# A nanobody against a Flavobacteriaceae SAP domain-containing protein

The starting nanobody lay along a strand of its target, a SAP domain-containing protein from Flavobacteriaceae, using both its framework and its CDR loops. No affinities were measured, and all structures and binding outcomes described here are predictions. Residues are numbered sequentially along each chain, without an antibody numbering scheme.

Target: MNKVYKYQTDFDQIKNICNCPQSEYFEYSEKESFRFVFSDNAHPNNFLPPAKINPKRFLSKSELERCEALGLSMYGKKSGAIDKFNDLIATFKNFKKVIGTHIAIGIIEKEDGHITDEDEITHFDMYEFKDIDLSKKFNIIEEL

Starting nanobody: EVQLVESGGGLVQAGGSLRLSCVASGITLKDDHYAWYRQPPGNERDWVATIIRDDEHFADSVKGRFTVSRDNAKNTLYLQMNSLEPEDTATYYCWDISQKIWGQGTLVTVSS

A model of the two together, with the target as the first chain:
Amino acid sequence: MNKVYKYQTDFDQIKNICNCPQSEYFEYSEKESFRFVFSDNAHPNNFLPPAKINPKRFLSKSELERCEALGLSMYGKKSGAIDKFNDLIATFKNFKKVIGTHIAIGIIEKEDGHITDEDEITHFDMYEFKDIDLSKKFNIIEEL
Amino acid sequence: EVQLVESGGGLVQAGGSLRLSCVASGITLKDDHYAWYRQPPGNERDWVATIIRDDEHFADSVKGRFTVSRDNAKNTLYLQMNSLEPEDTATYYCWDISQKIWGQGTLVTVSS
């Protein structure tokens, strides 16, 4: 089944890298996933990638950085998200205002989008397909 | 039409207890994700508790005092609130994440 990404128009403007979003997808069927969110479930930024929240910030960035900024940051384990949060707060006190105040859990399915492989703290990027609304799949489970 | 209806709110003295109910109609409360939120007067709506299958999660301010449960046969979600404090005063809403709907809310007022 050929799917179009939710932000396909933005990806089409990244002309000089042939793997945006990454051409090597991690295959999955269902994946339990954790994401930073704000307490109000209707908060508009909860399921927007950085390049959609603040497009001007990425105008001077490399094409790779702009491509990655069109993905949703997620974690495969809650412990990985908490470890990252604690590291960032130790560096920047106001980090909560930027990424969120809570952790939400959801189960993403292969029909929702493509994902990258996890890093050492289980971080991965999620690239939603068109017409997918991941906010319907995530619920808050922890206050940070 | 899908509807969630909260009930059980009211005036209670600090240290008291209340049990809130959320009855769903037009949908079945299955093994989906459900949550309680509250909106204190003049403030933003804030997360209180989530129930996912058999797992329960709570905001720090209510841990140990509140419990959640559901009765799928009655299509009802519950919030049991014990040891109530004046800061628990709010309109309480139940939330169904997959339908993206709120109930009408039920007001809880905790007097000192």

The binder's H33, W47, T50, H57 and D60 lined the target strand from N139 to E143. In CDR3, I97 packed on target K136 and F138, while K100 reached target D133, S135 and K136. Binder Y37 and W95 met target N41, and D46 and W47 hydrogen-bonded to target S39. All mutations below were made in the binder.

## CDR1 and CDR3 around target N139

Y34R left predicted binding about the same. Neither tyrosine nor arginine touched the target steadily, although binder Y37 stopped packing on target N41. The starting design was retained.

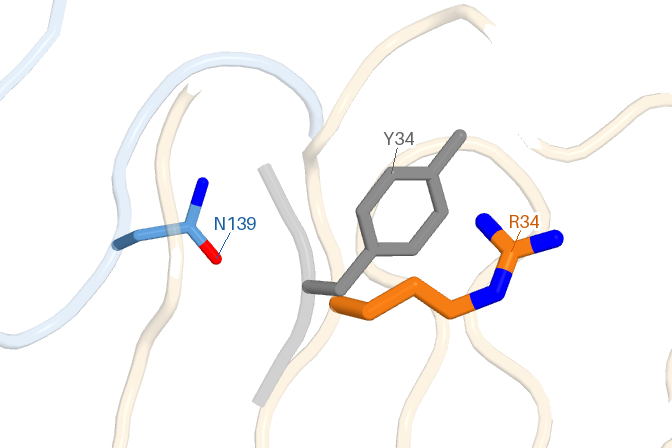
Y34R near target N139, with the old side chain gray, the new one orange and the target blue, as in the other close-ups. Only one of the repeated predictions is pictured each time, with dashes for its possible hydrogen bonds; only those that persist from model to model count as bonds in the text.

With H33I/I97Q, the modelled interface improved. In CDR1, I33 packed on target N139 as histidine had. In CDR3, Q97 kept the packing on target K136 and F138, reached N139 and hydrogen-bonded to the S135 backbone, although binder T50 no longer packed on N139. An amide can bond to exposed backbone where isoleucine's side chain cannot, which may have helped, but the mutations were not tested separately. This became the best design so far.

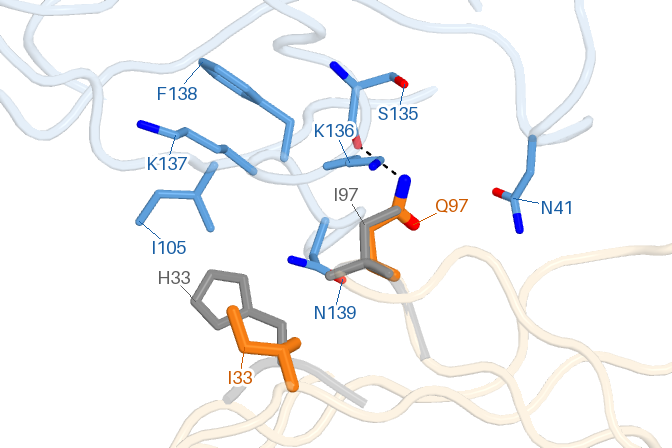
H33I/I97Q with target N41, I105 and S135 through N139.

## CDR2 and the CDR3 flank

T50D/K100E brought a large predicted loss, and the binder could no longer be placed reliably. T50 had hydrogen-bonded to the backbone of target I140. K100 had formed a salt bridge with target D133, bonded to S135 and packed on K136. Glutamate could repel D133, and aspartate could bury a charge against the strand, so either might have been responsible.

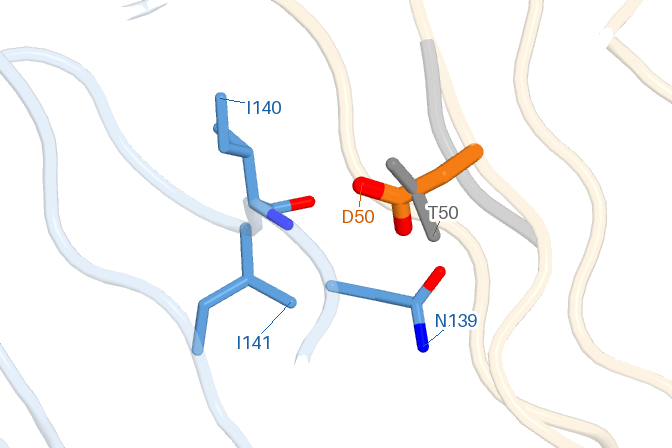
T50D laid onto the earlier pose, with target N139, I140 and I141.

Predicted binding was also far weaker for H57V/K100Q, again without a trustworthy binding mode. Valine might not replace the packing of the CDR2 histidine ring on target I141, and neutral glutamine cannot form a salt bridge with D133. Their shares in the loss remained unknown.

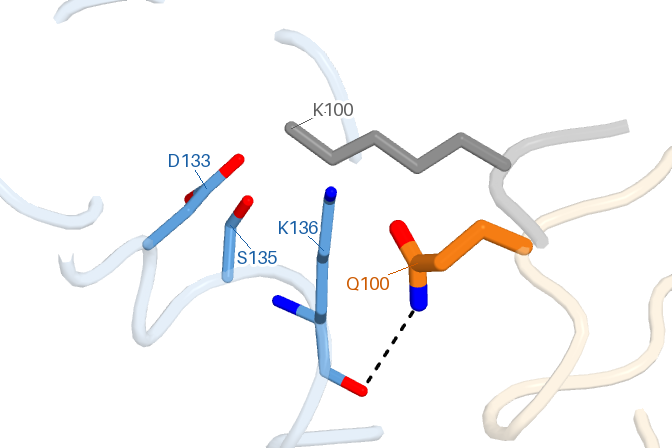
K100Q with target D133, S135 and K136.

S98Q made the modelled interface deteriorate. Serine and glutamine both only grazed target K136, so the contacts did not explain the loss.

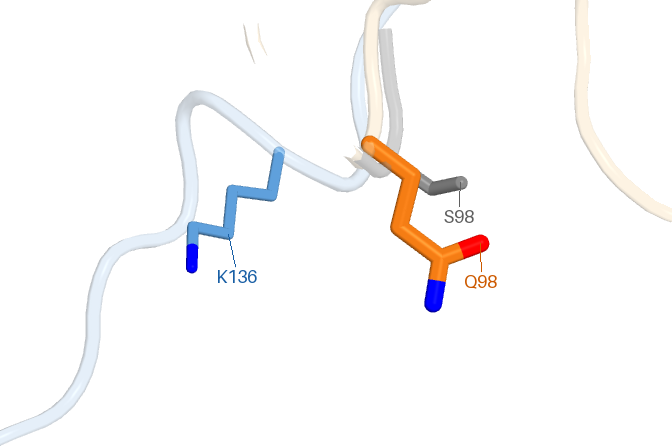
S98Q beside target K136.

I52V produced a predicted gain. Both residues made only light contact with target I105 and I141, but binder W47 gained a hydrogen bond to the target's I140 backbone, while binder W102 stopped packing on N41. Removing one methylene may have let the binder settle differently against the strand while keeping a branched hydrophobic group in CDR2. V52 was carried forward alongside I33 and Q97.

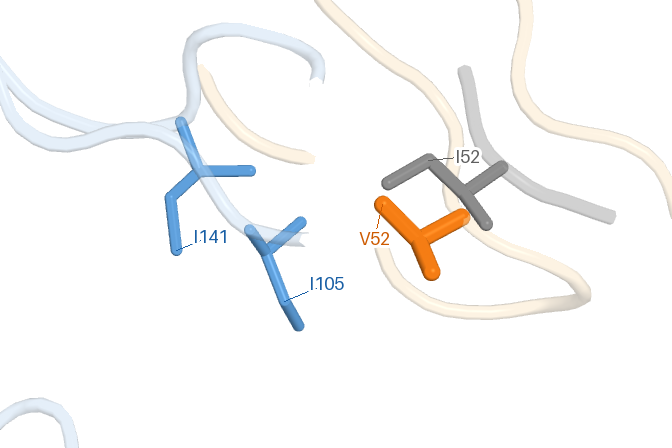
I52V with target I105 and I141.

V52G/S98K made predicted binding much weaker. Glycine lost the light contact with target I105 and I141, and the bond from binder W47 to target I140 disappeared. K98 merely brushed target K136, as serine had. A gap at position 52 and repulsion between the lysines were both possible causes.

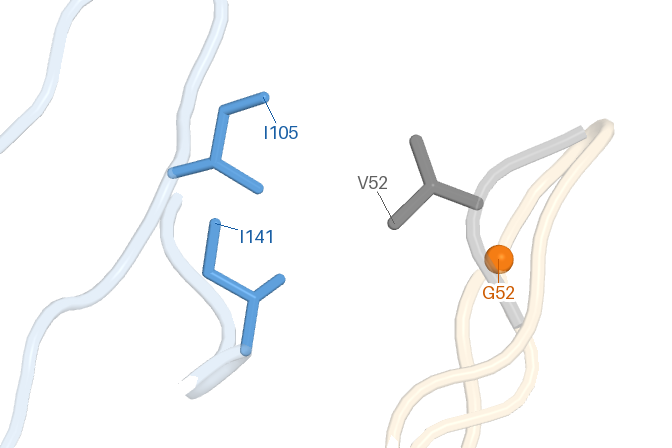
V52G with target I105 and I141.

For H57L/S98I, the modelled interface deteriorated sharply, leaving the binder's position uncertain. H57 had packed on target I141, while S98 had hardly touched K136. Both mutants that replaced H57 with an aliphatic residue fared badly, suggesting that the ring's shape or polarity mattered, but each carried a second mutation.

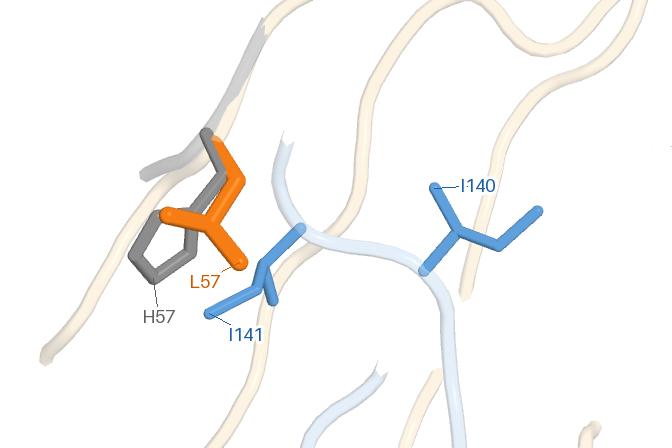
H57L laid onto the earlier pose, with target I140 and I141.

S98L/K100P gave a large predicted loss. L98 had no lasting target contact, and P100 only skimmed target K136, without lysine's bonds to D133 and S135. The binder appeared to shift: its I33 gained packing on target I105 and I107, and its A35 on N139. Meanwhile, binder Y37 lost its hydrogen bond to target N41, W95 its packing there, and Q97 its bond to the S135 backbone. Proline restricts the backbone and may have reshaped CDR3, though leucine could also have contributed.

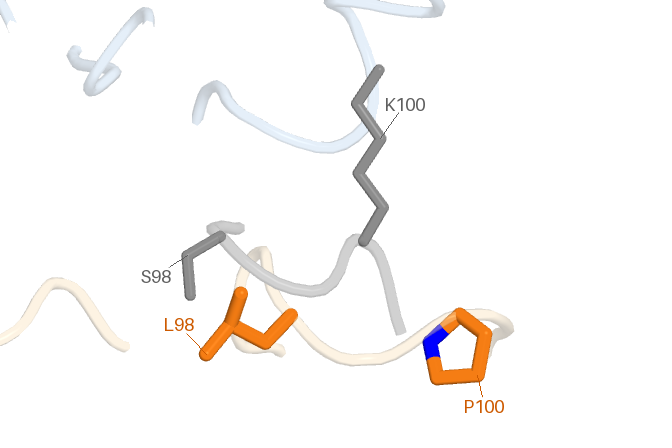
S98L/K100P with the old binder laid onto the new pose and no target residue close enough to be drawn.

With V52I/S98T, predicted binding was far weaker and no dependable pose emerged. V52 had lightly touched target I105 and I141, and S98 had grazed K136. Isoleucine at 52 had been compatible with a defined interface earlier, which pointed to S98T as the main problem. Threonine's branching may have disfavored the local CDR3 conformation.

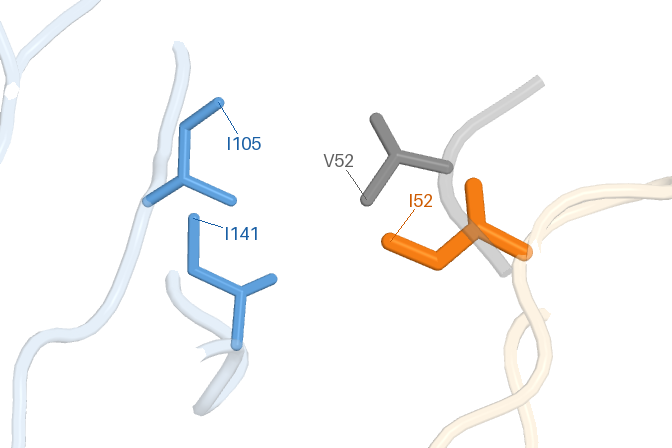
V52I with target I105 and I141.

The modelled interface deteriorated with D32G/K100Q. Neither residue at CDR1 position 32 contacted the target consistently. Q100 still packed on target K136 but lacked the salt bridge to D133 and the hydrogen bond to S135. That was the likelier cause, although glycine could have loosened CDR1.

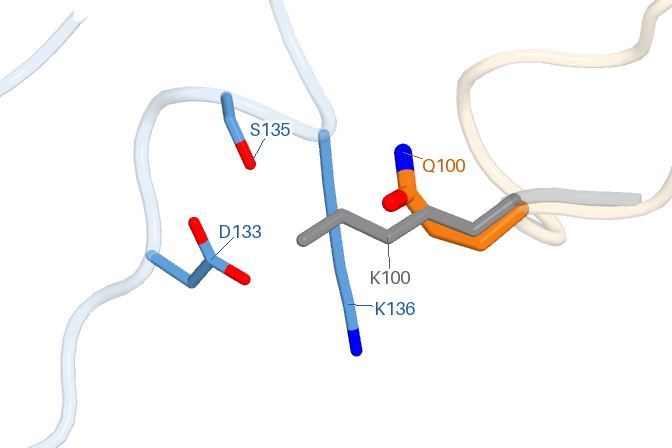
K100Q with target D133, S135 and K136.

## The strand end at target E143

A59E caused a large predicted loss and left the binding mode unresolved. The CDR2 alanine had just reached target E143, which already lay close to the like charge of binder D60. Another, larger acidic side chain probably added repulsion or crowding.

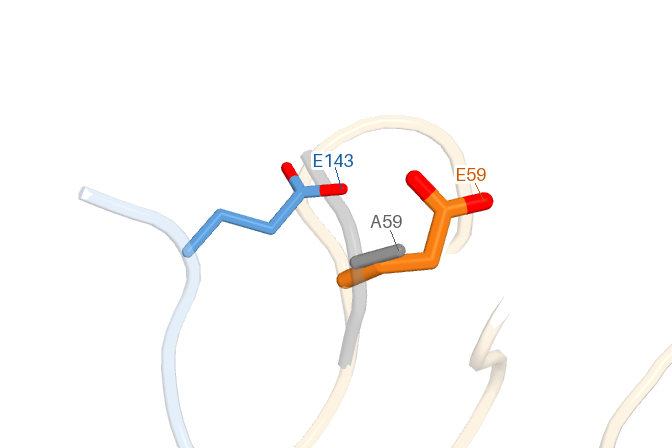
A59E beside target E143.

## The loops facing target S135 to I141

Y34R/Q97N made predicted binding stronger. Position 34 again had no steady target contact. N97 exchanged glutamine's bond to the target's S135 backbone for one to the K136 backbone and added a hydrogen bond to N139. It kept packing on K136 and N139 but left F138. Because Y34R alone had changed little in the starting design, the shorter amide was the likelier source of the gain. Both mutations entered the best design so far.

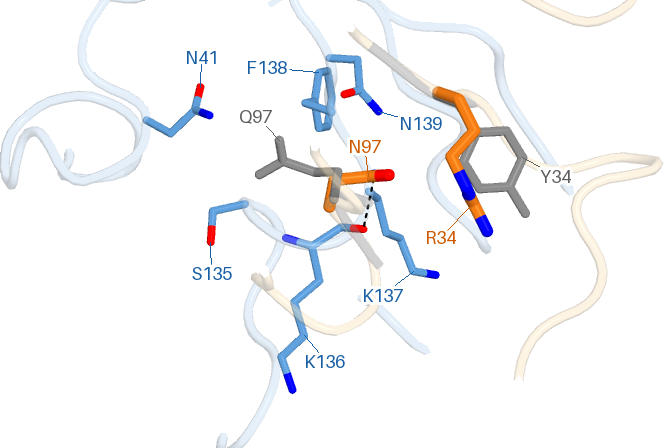
Y34R/Q97N with target N41 and S135 through N139.

A predicted loss followed S98A/K100Q. A98 grazed target K136 much as serine had, whereas Q100 kept only its packing on K136, giving up D133 and S135. Binder N97 gained bonds to the target's S135 and F138 backbone but lost its bond to N139, and binder W47 stopped packing on E143. Every mutant lacking K100 had fared worse, supporting a role for its charge, although none changed it alone.

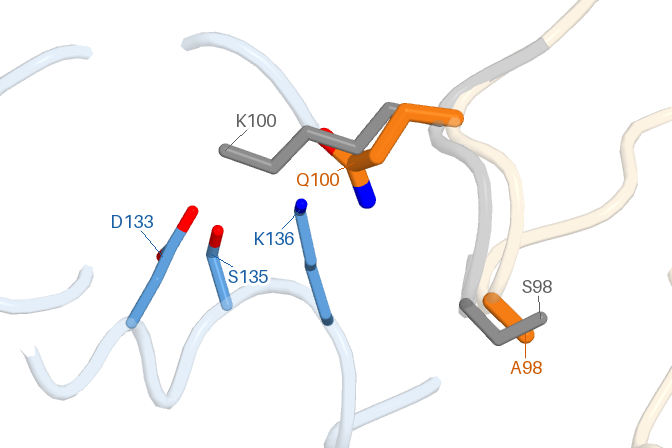
S98A/K100Q with target D133, S135 and K136.

With I33M/N97K, predicted binding was weaker. M33 left target N139 to pack on I105, G106 and I107. K97 packed along target K136 through N139 but made neither of asparagine's hydrogen bonds, and it put a positive charge near target K136 and K137. Broader packing did not appear to compensate, though either mutation could have caused the loss.

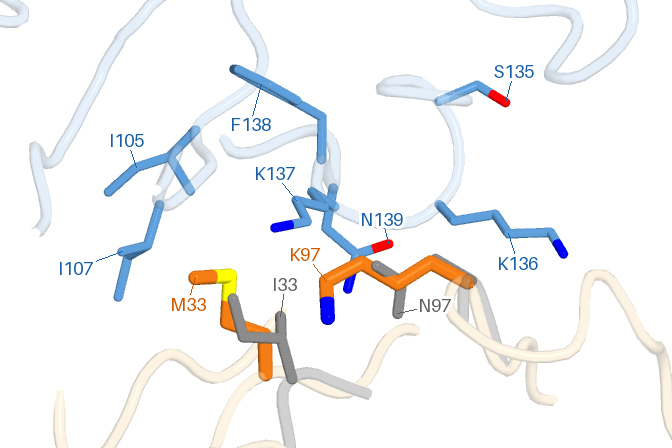
I33M/N97K with target I105, I107 and S135 through N139.

V52A made the modelled interface deteriorate greatly. Alanine no longer reached target I105 or I141. Binder W47 lost its bond to the target's I140 backbone, and binder N97 traded its N139 bond for bonds to the S135 and F138 backbone. This single mutation suggested that valine's light contacts helped seat the binder, with alanine too small and isoleucine somewhat too large.

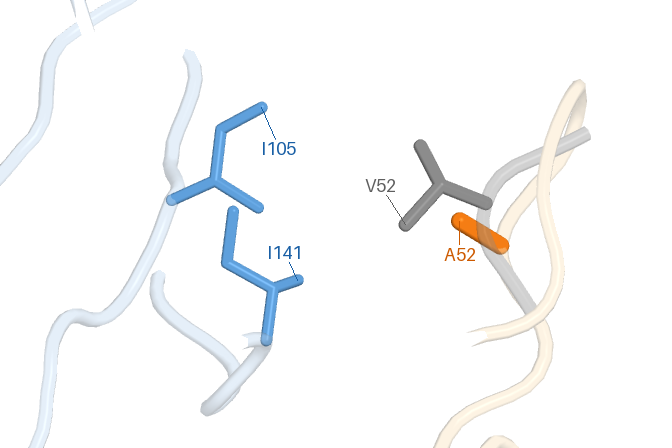
V52A with target I105 and I141.

## The whole interface

The best design overall differed from the start by H33I/Y34R/I52V/I97N. Its interface was modelled with confidence, and its predicted binding was far stronger than the starting design's.

Final nanobody: EVQLVESGGGLVQAGGSLRLSCVASGITLKDDIRAWYRQPPGNERDWVATIVRDDEHFADSVKGRFTVSRDNAKNTLYLQMNSLEPEDTATYYCWDNSQKIWGQGTLVTVSS

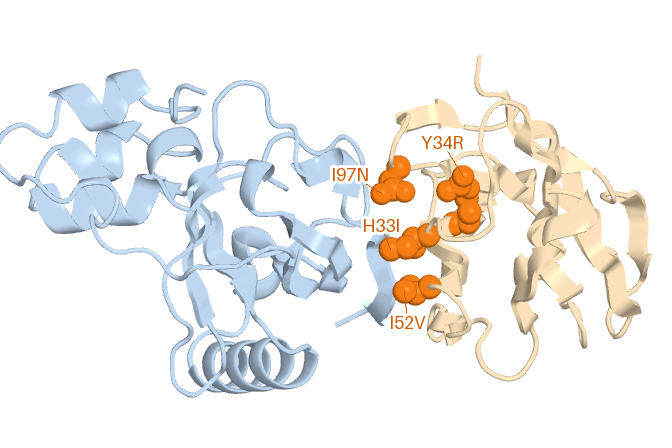
The final complex, with the target pale blue, the binder pale orange and the side chains that differ from the start as orange spheres.

The predictions favored a binder that combined packing and backbone hydrogen bonds along target N139 to E143. Binder W47 and T50 bonded to the I140 backbone, H57 packed on I141, and I33 on N139. The aromatic Y37 and W95 held target N41. Of these positions, 37, 47 and 95 were never varied, and 33, 50 and 57 only in pairs with other mutations.

The clearest preferences were for a medium-sized hydrophobic valine at binder position 52, near target I105 and I141, a short amide at 97, bonding to target K136 and N139, and a positive lysine at 100, facing target D133. The predictions argued against shrinking V52, adding an acid at 59 beside target E143, removing the charge at 100, or replacing S98, which made little contact yet was lost only in mutants that fared worse.